# Side-chain replacements in a nanobody against a DUF465 domain protein

The binder covered a mostly helical surface of a DUF465 domain-containing protein from Alphaproteobacteria, where aliphatic side chains lay among arginines, acidic residues and neutral polar groups. The binder was a nanobody (VHH) of 118 residues.

Target sequence: MPDPEALAEIEQRIAIIRDNLRELVEQAAGYSGAADEELNSDRIANQQARLDALLKERDELLKQ

Starting binder sequence: ELQLVESGGGLVQAGGSLTVSCAASGFTSSNLPQHWSRQAPGKERELVATIFAGDYKTYADTVKGRFTISRDNAKNTLYLQMNSLKPEDTAMYYCARLDYGGDWEFYWGQGTQVTVSG

Computed backbone of the complex, before any changes:
Amino acid sequence: MPDPEALAEIEQRIAIIRDNLRELVEQAAGYSGAADEELNSDRIANQQARLDALLKERDELLKQ
Amino acid sequence: ELQLVESGGGLVQAGGSLTVSCAASGFTSSNLPQHWSRQAPGKERELVATIFAGDYKTYADTVKGRFTISRDNAKNTLYLQMNSLKPEDTAMYYCARLDYGGDWEFYWGQGTQVTVSG
Repeated sequence: MPDPEALAEIEQRIAIIRDNLRELVEQAAGYSGAADEELNSDRIANQQARLDALLKERDELLKQ
Repeated sequence: ELQLVESGGGLVQAGGSLTVSCAASGFTSSNLPQHWSRQAPGKERELVATIFAGDYKTYADTVKGRFTISRDNAKNTLYLQMNSLKPEDTAMYYCARLDYGGDWEFYWGQGTQVTVSG
């Protein structure tokens, strides 16, 4: 059984990064029309990498 | 060469349904963010739906509950299922995808026209 507090912490981190990604993609897609798509794309890639790592960590925790 | 080709647009009656597709070639990863945007004549481009890693999906308020974004990683294809279409959904629909192996730029397709009459 996975530790419920560890799982809740990972889920909170995932939620934060997902909110960041949503906001960055909205800016890159030109919702405001003023966003620098190239600069936002670097930030998106970094947040995506962090999300991928957290999802892998959650999957490993759930195997416990 | 990286390429995105949208298809499936057309003329549809209000209240109807339509699925548009975006076939990608040359891209190596399916987990990078992909999105649909649309632009109607005389209006600014609008983000419609985005899919992220872990199958996390977001939608514009104007399409929530009616549109569904999805992907088939084996076919390297992005989809937008549009239900309960309204004349206000009439636009050129573009897919976009982040380049994994290159400059970390969103690449855009040429668009597919969706026209909702009635």

Residues were numbered sequentially along each chain, without an antibody numbering scheme. In the starting model, the binder's CDR1 loop met target V25, I44 and Q48, while CDR2 lay against target R18, L21, R22, V25 and L51. CDR3 covered target A28, S41, I44 and A45, and framework residues reached target V25, E26 and A29.

All structures were predicted, and every outcome came from comparing these models rather than from measurement. Each variant carried one replacement and was compared with the parent sequence, meaning the best design at that point.

## CDR3 and CDR1 along target residues 38 to 52

After E105R, the binder showed a predicted gain in affinity over the parent sequence. Both glutamate and arginine at this CDR3 position only grazed target S41. Nearby, binder W104 exchanged a backbone hydrogen bond to S41 for packing against it, binder D103 came close to the like-charged target E38, and binder A53 lost its packing on target L51. These contacts did not explain the gain, although a positive charge may suit a stretch bearing target E38 and D42. E105R was carried forward.

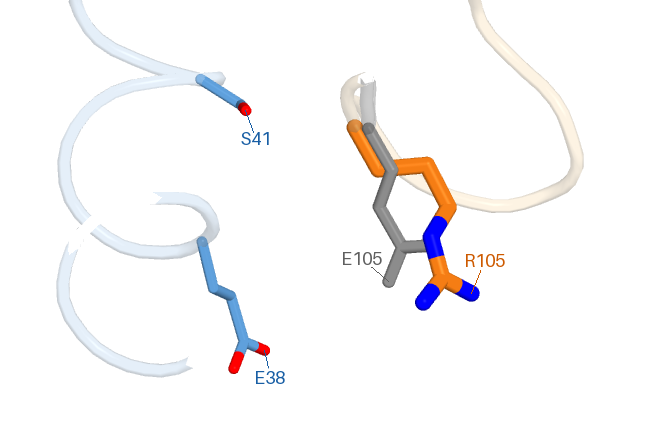
E105R is shown with target E38 and S41, with the old side chain in gray, the new one in orange and target residues in blue. Dashes in these pictures mark polar contacts in a single prediction; a bond that most other predictions lack is treated as absent in the text.

With N31S, modelled binding held steady. In the parent sequence this CDR1 asparagine formed a hydrogen bond to target D52, whereas the serine made a backbone hydrogen bond to target Q48. One polar contact apparently compensated for the other, and N31 was retained.

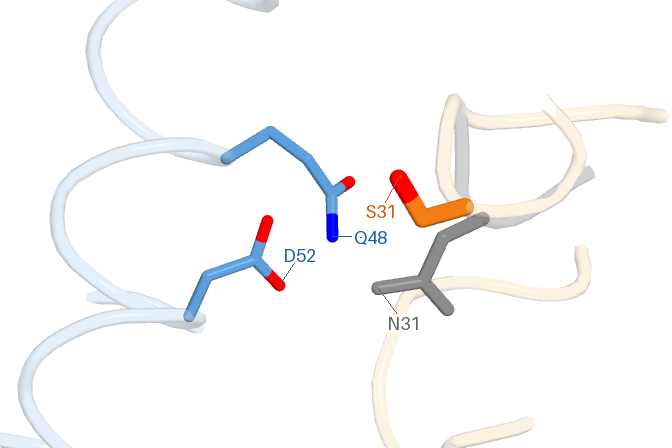
N31S is shown with target Q48 and D52.

Versus the parent sequence, the W104N variant was predicted to be an equally good binder. The CDR3 tryptophan had rested against target S41, D42 and A45, while the smaller asparagine made only a backbone hydrogen bond to S41. Binder Y100 took up packing on target D42 and A45, which may have offset the missing ring. W104 stayed in place.

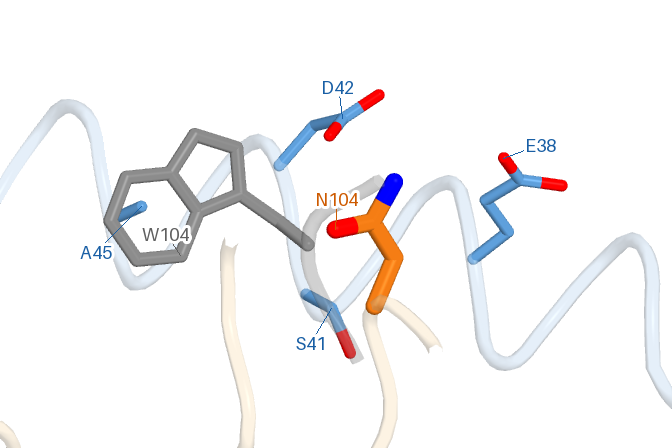
W104N is shown with target E38, S41, D42 and A45.

## CDR2 and CDR3 around target V25 and I44

F52Y in CDR2 was predicted to disfavor binding to the target. Phenylalanine had contacted target L21, R22 and V25, and tyrosine kept only L21 and V25. The surrounding contacts also shifted: binder P33 moved its packing from target Q48 to V25, binder H35 lost target V25, and binder L98 lost target A45. A hydroxyl is costly to bury without a partner and may have fitted poorly on this largely nonpolar patch. F52 was kept.

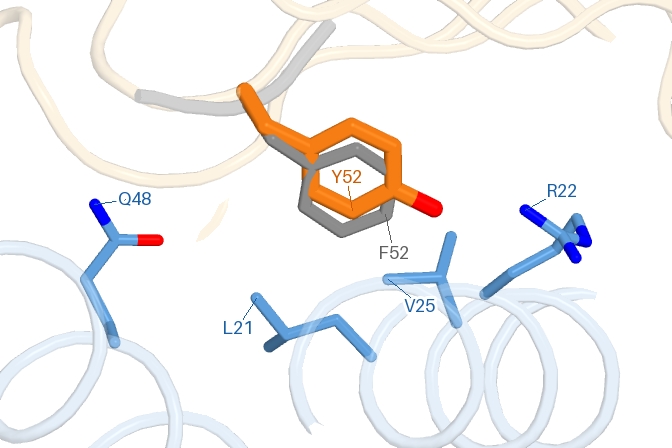
F52Y is shown with target L21, R22, V25 and Q48.

After L98F, the binder showed a large gain in computed affinity over the parent sequence. Leucine and phenylalanine at this CDR3 position touched the same target residues, S41, I44 and A45, so the larger, flatter ring probably filled the space against the helix more completely. Binder F106 also reached target V25, although binder P33 lost target I44 and Q48 and binder W104 lost target S41. L98F joined E105R in the parent sequence.

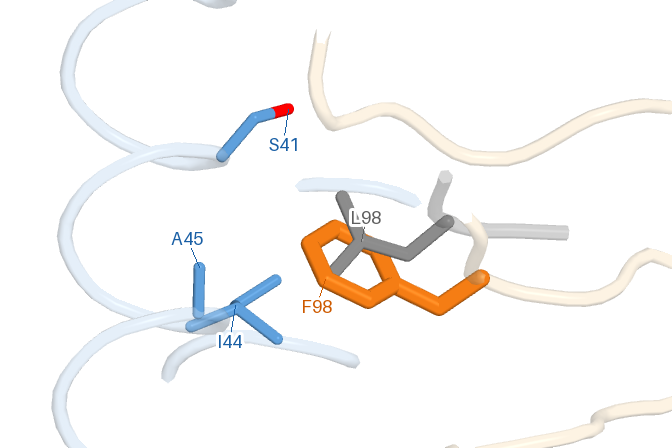
L98F is shown with target S41, I44 and A45.

With W104Y, predicted binding was essentially unchanged. Tyrosine lay against target A45 just as tryptophan had. Taken with the earlier asparagine variant, this suggested that the interface depended little on the particular side chain at this CDR3 position. The replacement was not adopted.

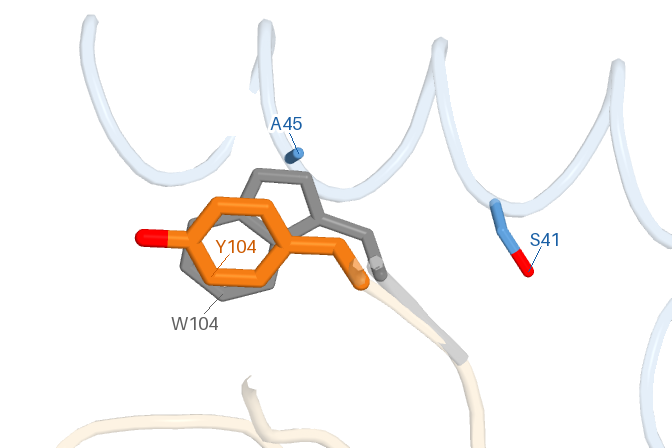
W104Y is shown with target S41 and A45.

Compared with the parent sequence, the F98I variant was predicted to be a far weaker binder. Isoleucine still touched target S41 and I44 but no longer reached A45. Binder P33 regained target I44, and binder A53 lost a backbone hydrogen bond to target R18. Both leucine and isoleucine had now fallen well short of phenylalanine, implying that the size and shape of the ring mattered beyond its hydrophobicity. F98 was retained.

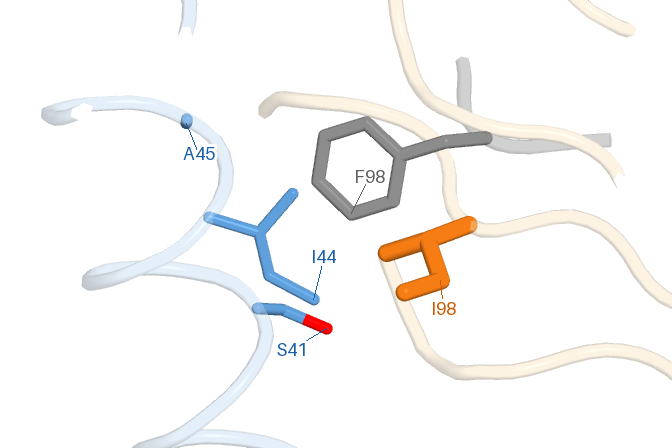
F98I is shown with target S41, I44 and A45.

F106V in CDR3 strongly disfavored binding in the prediction. The phenylalanine had spanned target V25, A28 and I44, linking nonpolar residues from two helical stretches. The valine variant could not be placed reliably on the target, so its contacts were unknown. A short, branched side chain presumably could not bridge the same distance, and F106 was kept.

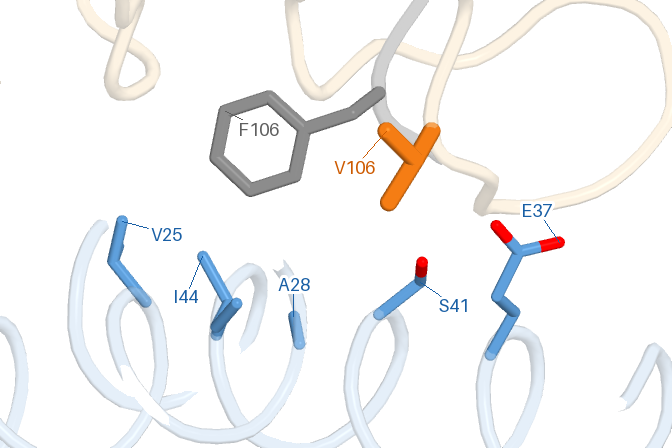
F106V is shown with target V25, A28, E37, S41 and I44.

## The loops across the target's charged and nonpolar patches

After G54E, the binder gained predicted affinity relative to the parent sequence. The CDR2 glycine had made only glancing contact with target R18. Glutamate formed salt bridges with target R18 and R58 and lay against target L55. Pairing with two arginines probably outweighed both its proximity to the acidic target D59 and the loss of the backbone hydrogen bond from binder A53 to target R18. G54E was carried forward with E105R and L98F.

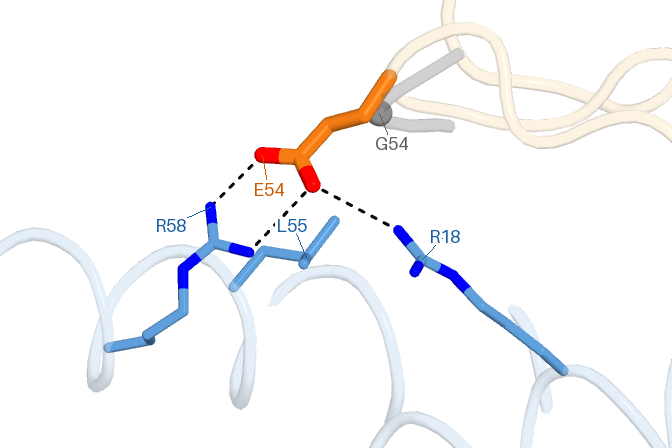
G54E is shown with target R18, L55 and R58.

With F106N, modelled binding weakened. The CDR3 ring's packing on target V25, A28 and I44 gave way to marginal contacts with target A28, E37 and S41, although binder P33 picked up target I44. Both replacements at this position were consistent with a need for a large nonpolar side chain. The contacts did not explain why polar asparagine cost less than valine had in an earlier parent sequence. F106 again stayed.

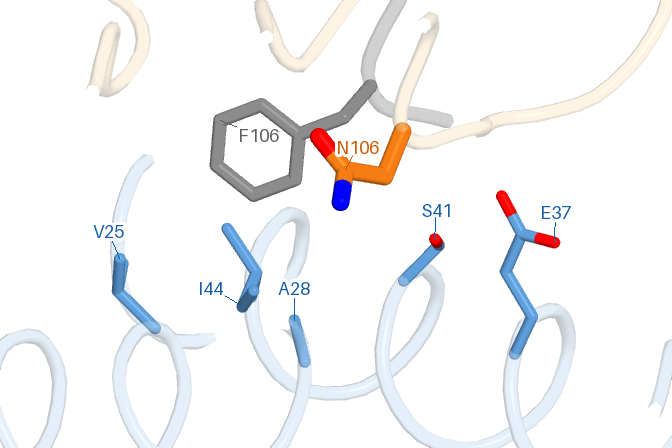
F106N is shown with target V25, A28, E37, S41 and I44.

Versus the parent sequence, the S29D variant was expected to bind about equally well. This CDR1 serine had no consistent contact with the target. Aspartate brought a negative charge toward target D52, and binder F52 lost its packing on target R22. Any repulsion was apparently weak at this peripheral position, perhaps because solvent would screen it. S29 was retained.

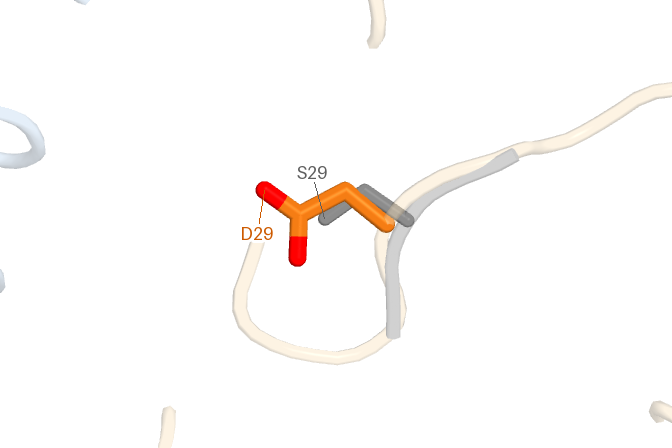
S29D is shown with no target residue close enough to be drawn.

D103G in CDR3 had a neutral influence on predicted binding. Neither the aspartate nor the glycine held a persistent contact with the target, which probably explained why removing the side chain and its charge mattered so little. The parent sequence was left unchanged.

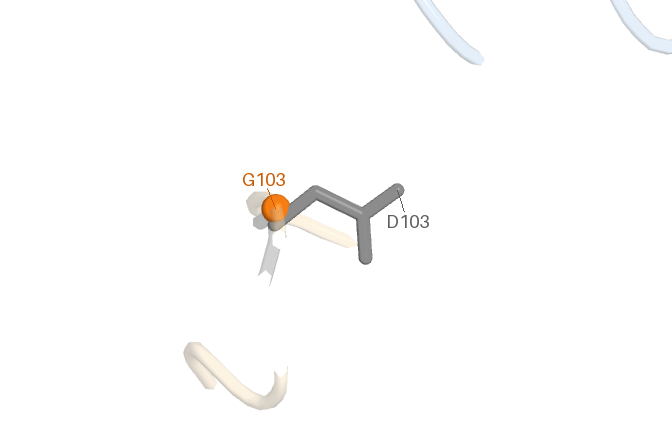
D103G is shown without target residues, as none lay near enough to be drawn.

## CDR2 and the surface around target R18

After F52L, the binder showed parity in computed affinity with the parent sequence. Leucine kept the contact with target L21, gave up target R22 and V25, and gained target R18, while binder P33 also lost target V25. Since leucine and tyrosine both lost R22, that contact alone could not account for the earlier tyrosine result. The position seemed to accept different nonpolar shapes more readily than an added hydroxyl. F52 remained.

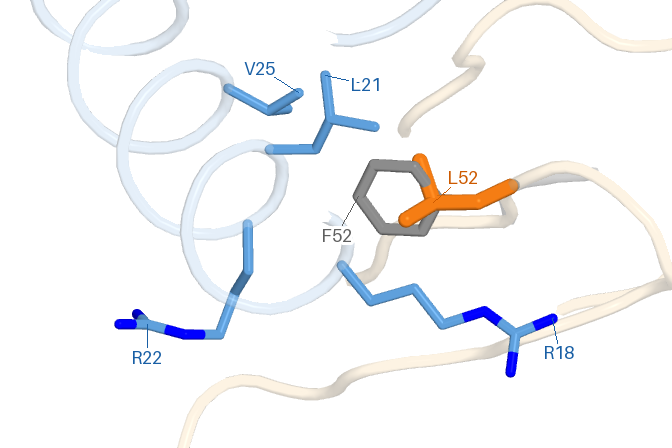
F52L is shown with target R18, L21, R22 and V25.

With Y56R, predicted binding weakened sharply. The CDR2 tyrosine had lain against target R18, a pairing that suits an aromatic ring and a cationic side chain. No dependable bound arrangement emerged for the arginine variant. Losing the ring and placing a positive charge beside target R18 were both plausible causes, and this variant could not separate them. Y56 was kept.

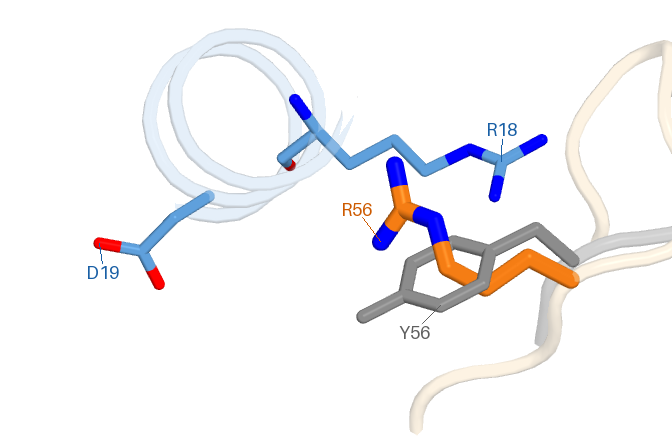
Y56R is shown with target R18 and D19, with the variant laid onto the pose of the parent sequence.

Relative to the parent sequence, the A53S variant was predicted to be a comparable binder. The CDR2 alanine had only brushed target R18, Q48, L51 and L55. Serine added a hydrogen bond to Q48, but binder P33 lost target V25 and binder F52 lost target R22. The new bond may have done no more than balance the lost packing, and A53 was retained.

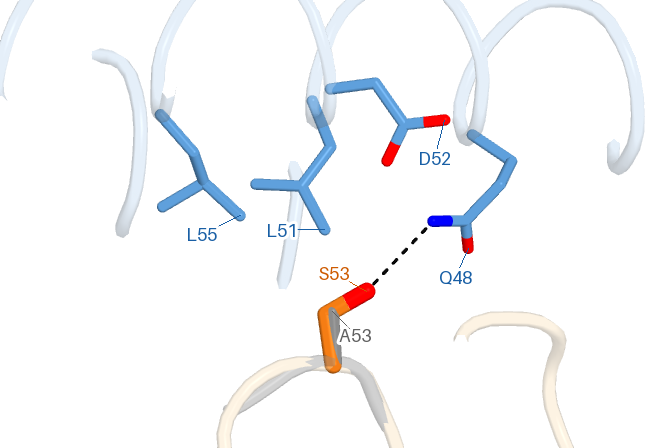
A53S is shown with target Q48, L51, D52 and L55.

E54V in CDR2 strongly disfavored modelled binding. Valine lost the salt bridges to target R18 and R58 and the packing on target L55, and made no lasting contact of its own. Target R18 instead formed a salt bridge with binder D55 and a hydrogen bond through its backbone with binder Y56, which evidently did not compensate. Glutamate had outranked both glycine and valine, suggesting that its charge and reach were the useful features. E54 was retained.

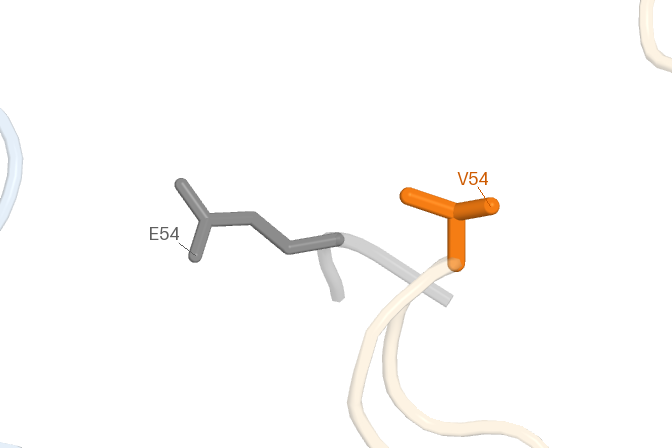
E54V is shown with the old binder laid onto the new pose and no target residue close enough to be drawn.

## The interface as a whole

The best design in the series carried G54E, L98F and E105R. It was predicted to bind far better than the starting design, and its interface was modelled with confidence.

Final binder sequence: ELQLVESGGGLVQAGGSLTVSCAASGFTSSNLPQHWSRQAPGKERELVATIFAEDYKTYADTVKGRFTISRDNAKNTLYLQMNSLKPEDTAMYYCARFDYGGDWRFYWGQGTQVTVSG

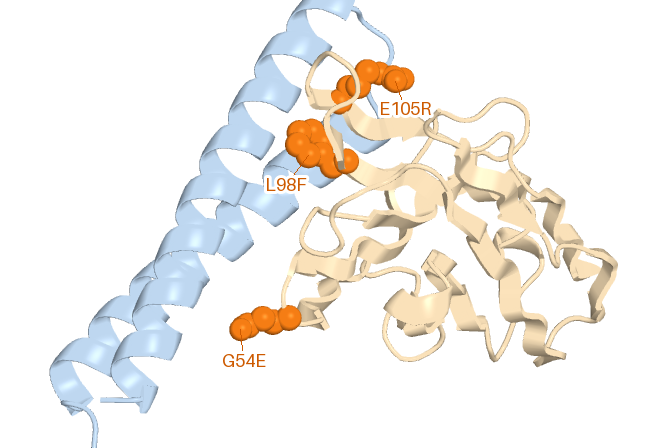
The whole final complex is shown with the target in pale blue, the binder in pale orange and the side chains that differ from the start as orange spheres.

The predictions favored a binder that covered the target's nonpolar surface with two CDR3 rings: F98 against target S41, I44 and A45, and F106 across target V25, A28 and I44. In CDR2 they favored glutamate at position 54, within reach of target R18 and R58, tyrosine at 56 against target R18, and a nonpolar phenylalanine or leucine at 52 beside target L21. Arginine was preferred to glutamate at binder position 105, although no direct contact accounted for this.

The predictions disfavored smaller side chains at binder positions 98 and 106, tyrosine at 52, loss of the acid at 54 and arginine at 56. The replacements tried at binder positions 29, 31, 53, 103 and 104 made little difference. Binder framework residues R45, L47 and W108 contacted target A29 in both the starting and final models, but they were never varied, so their contribution remained untested.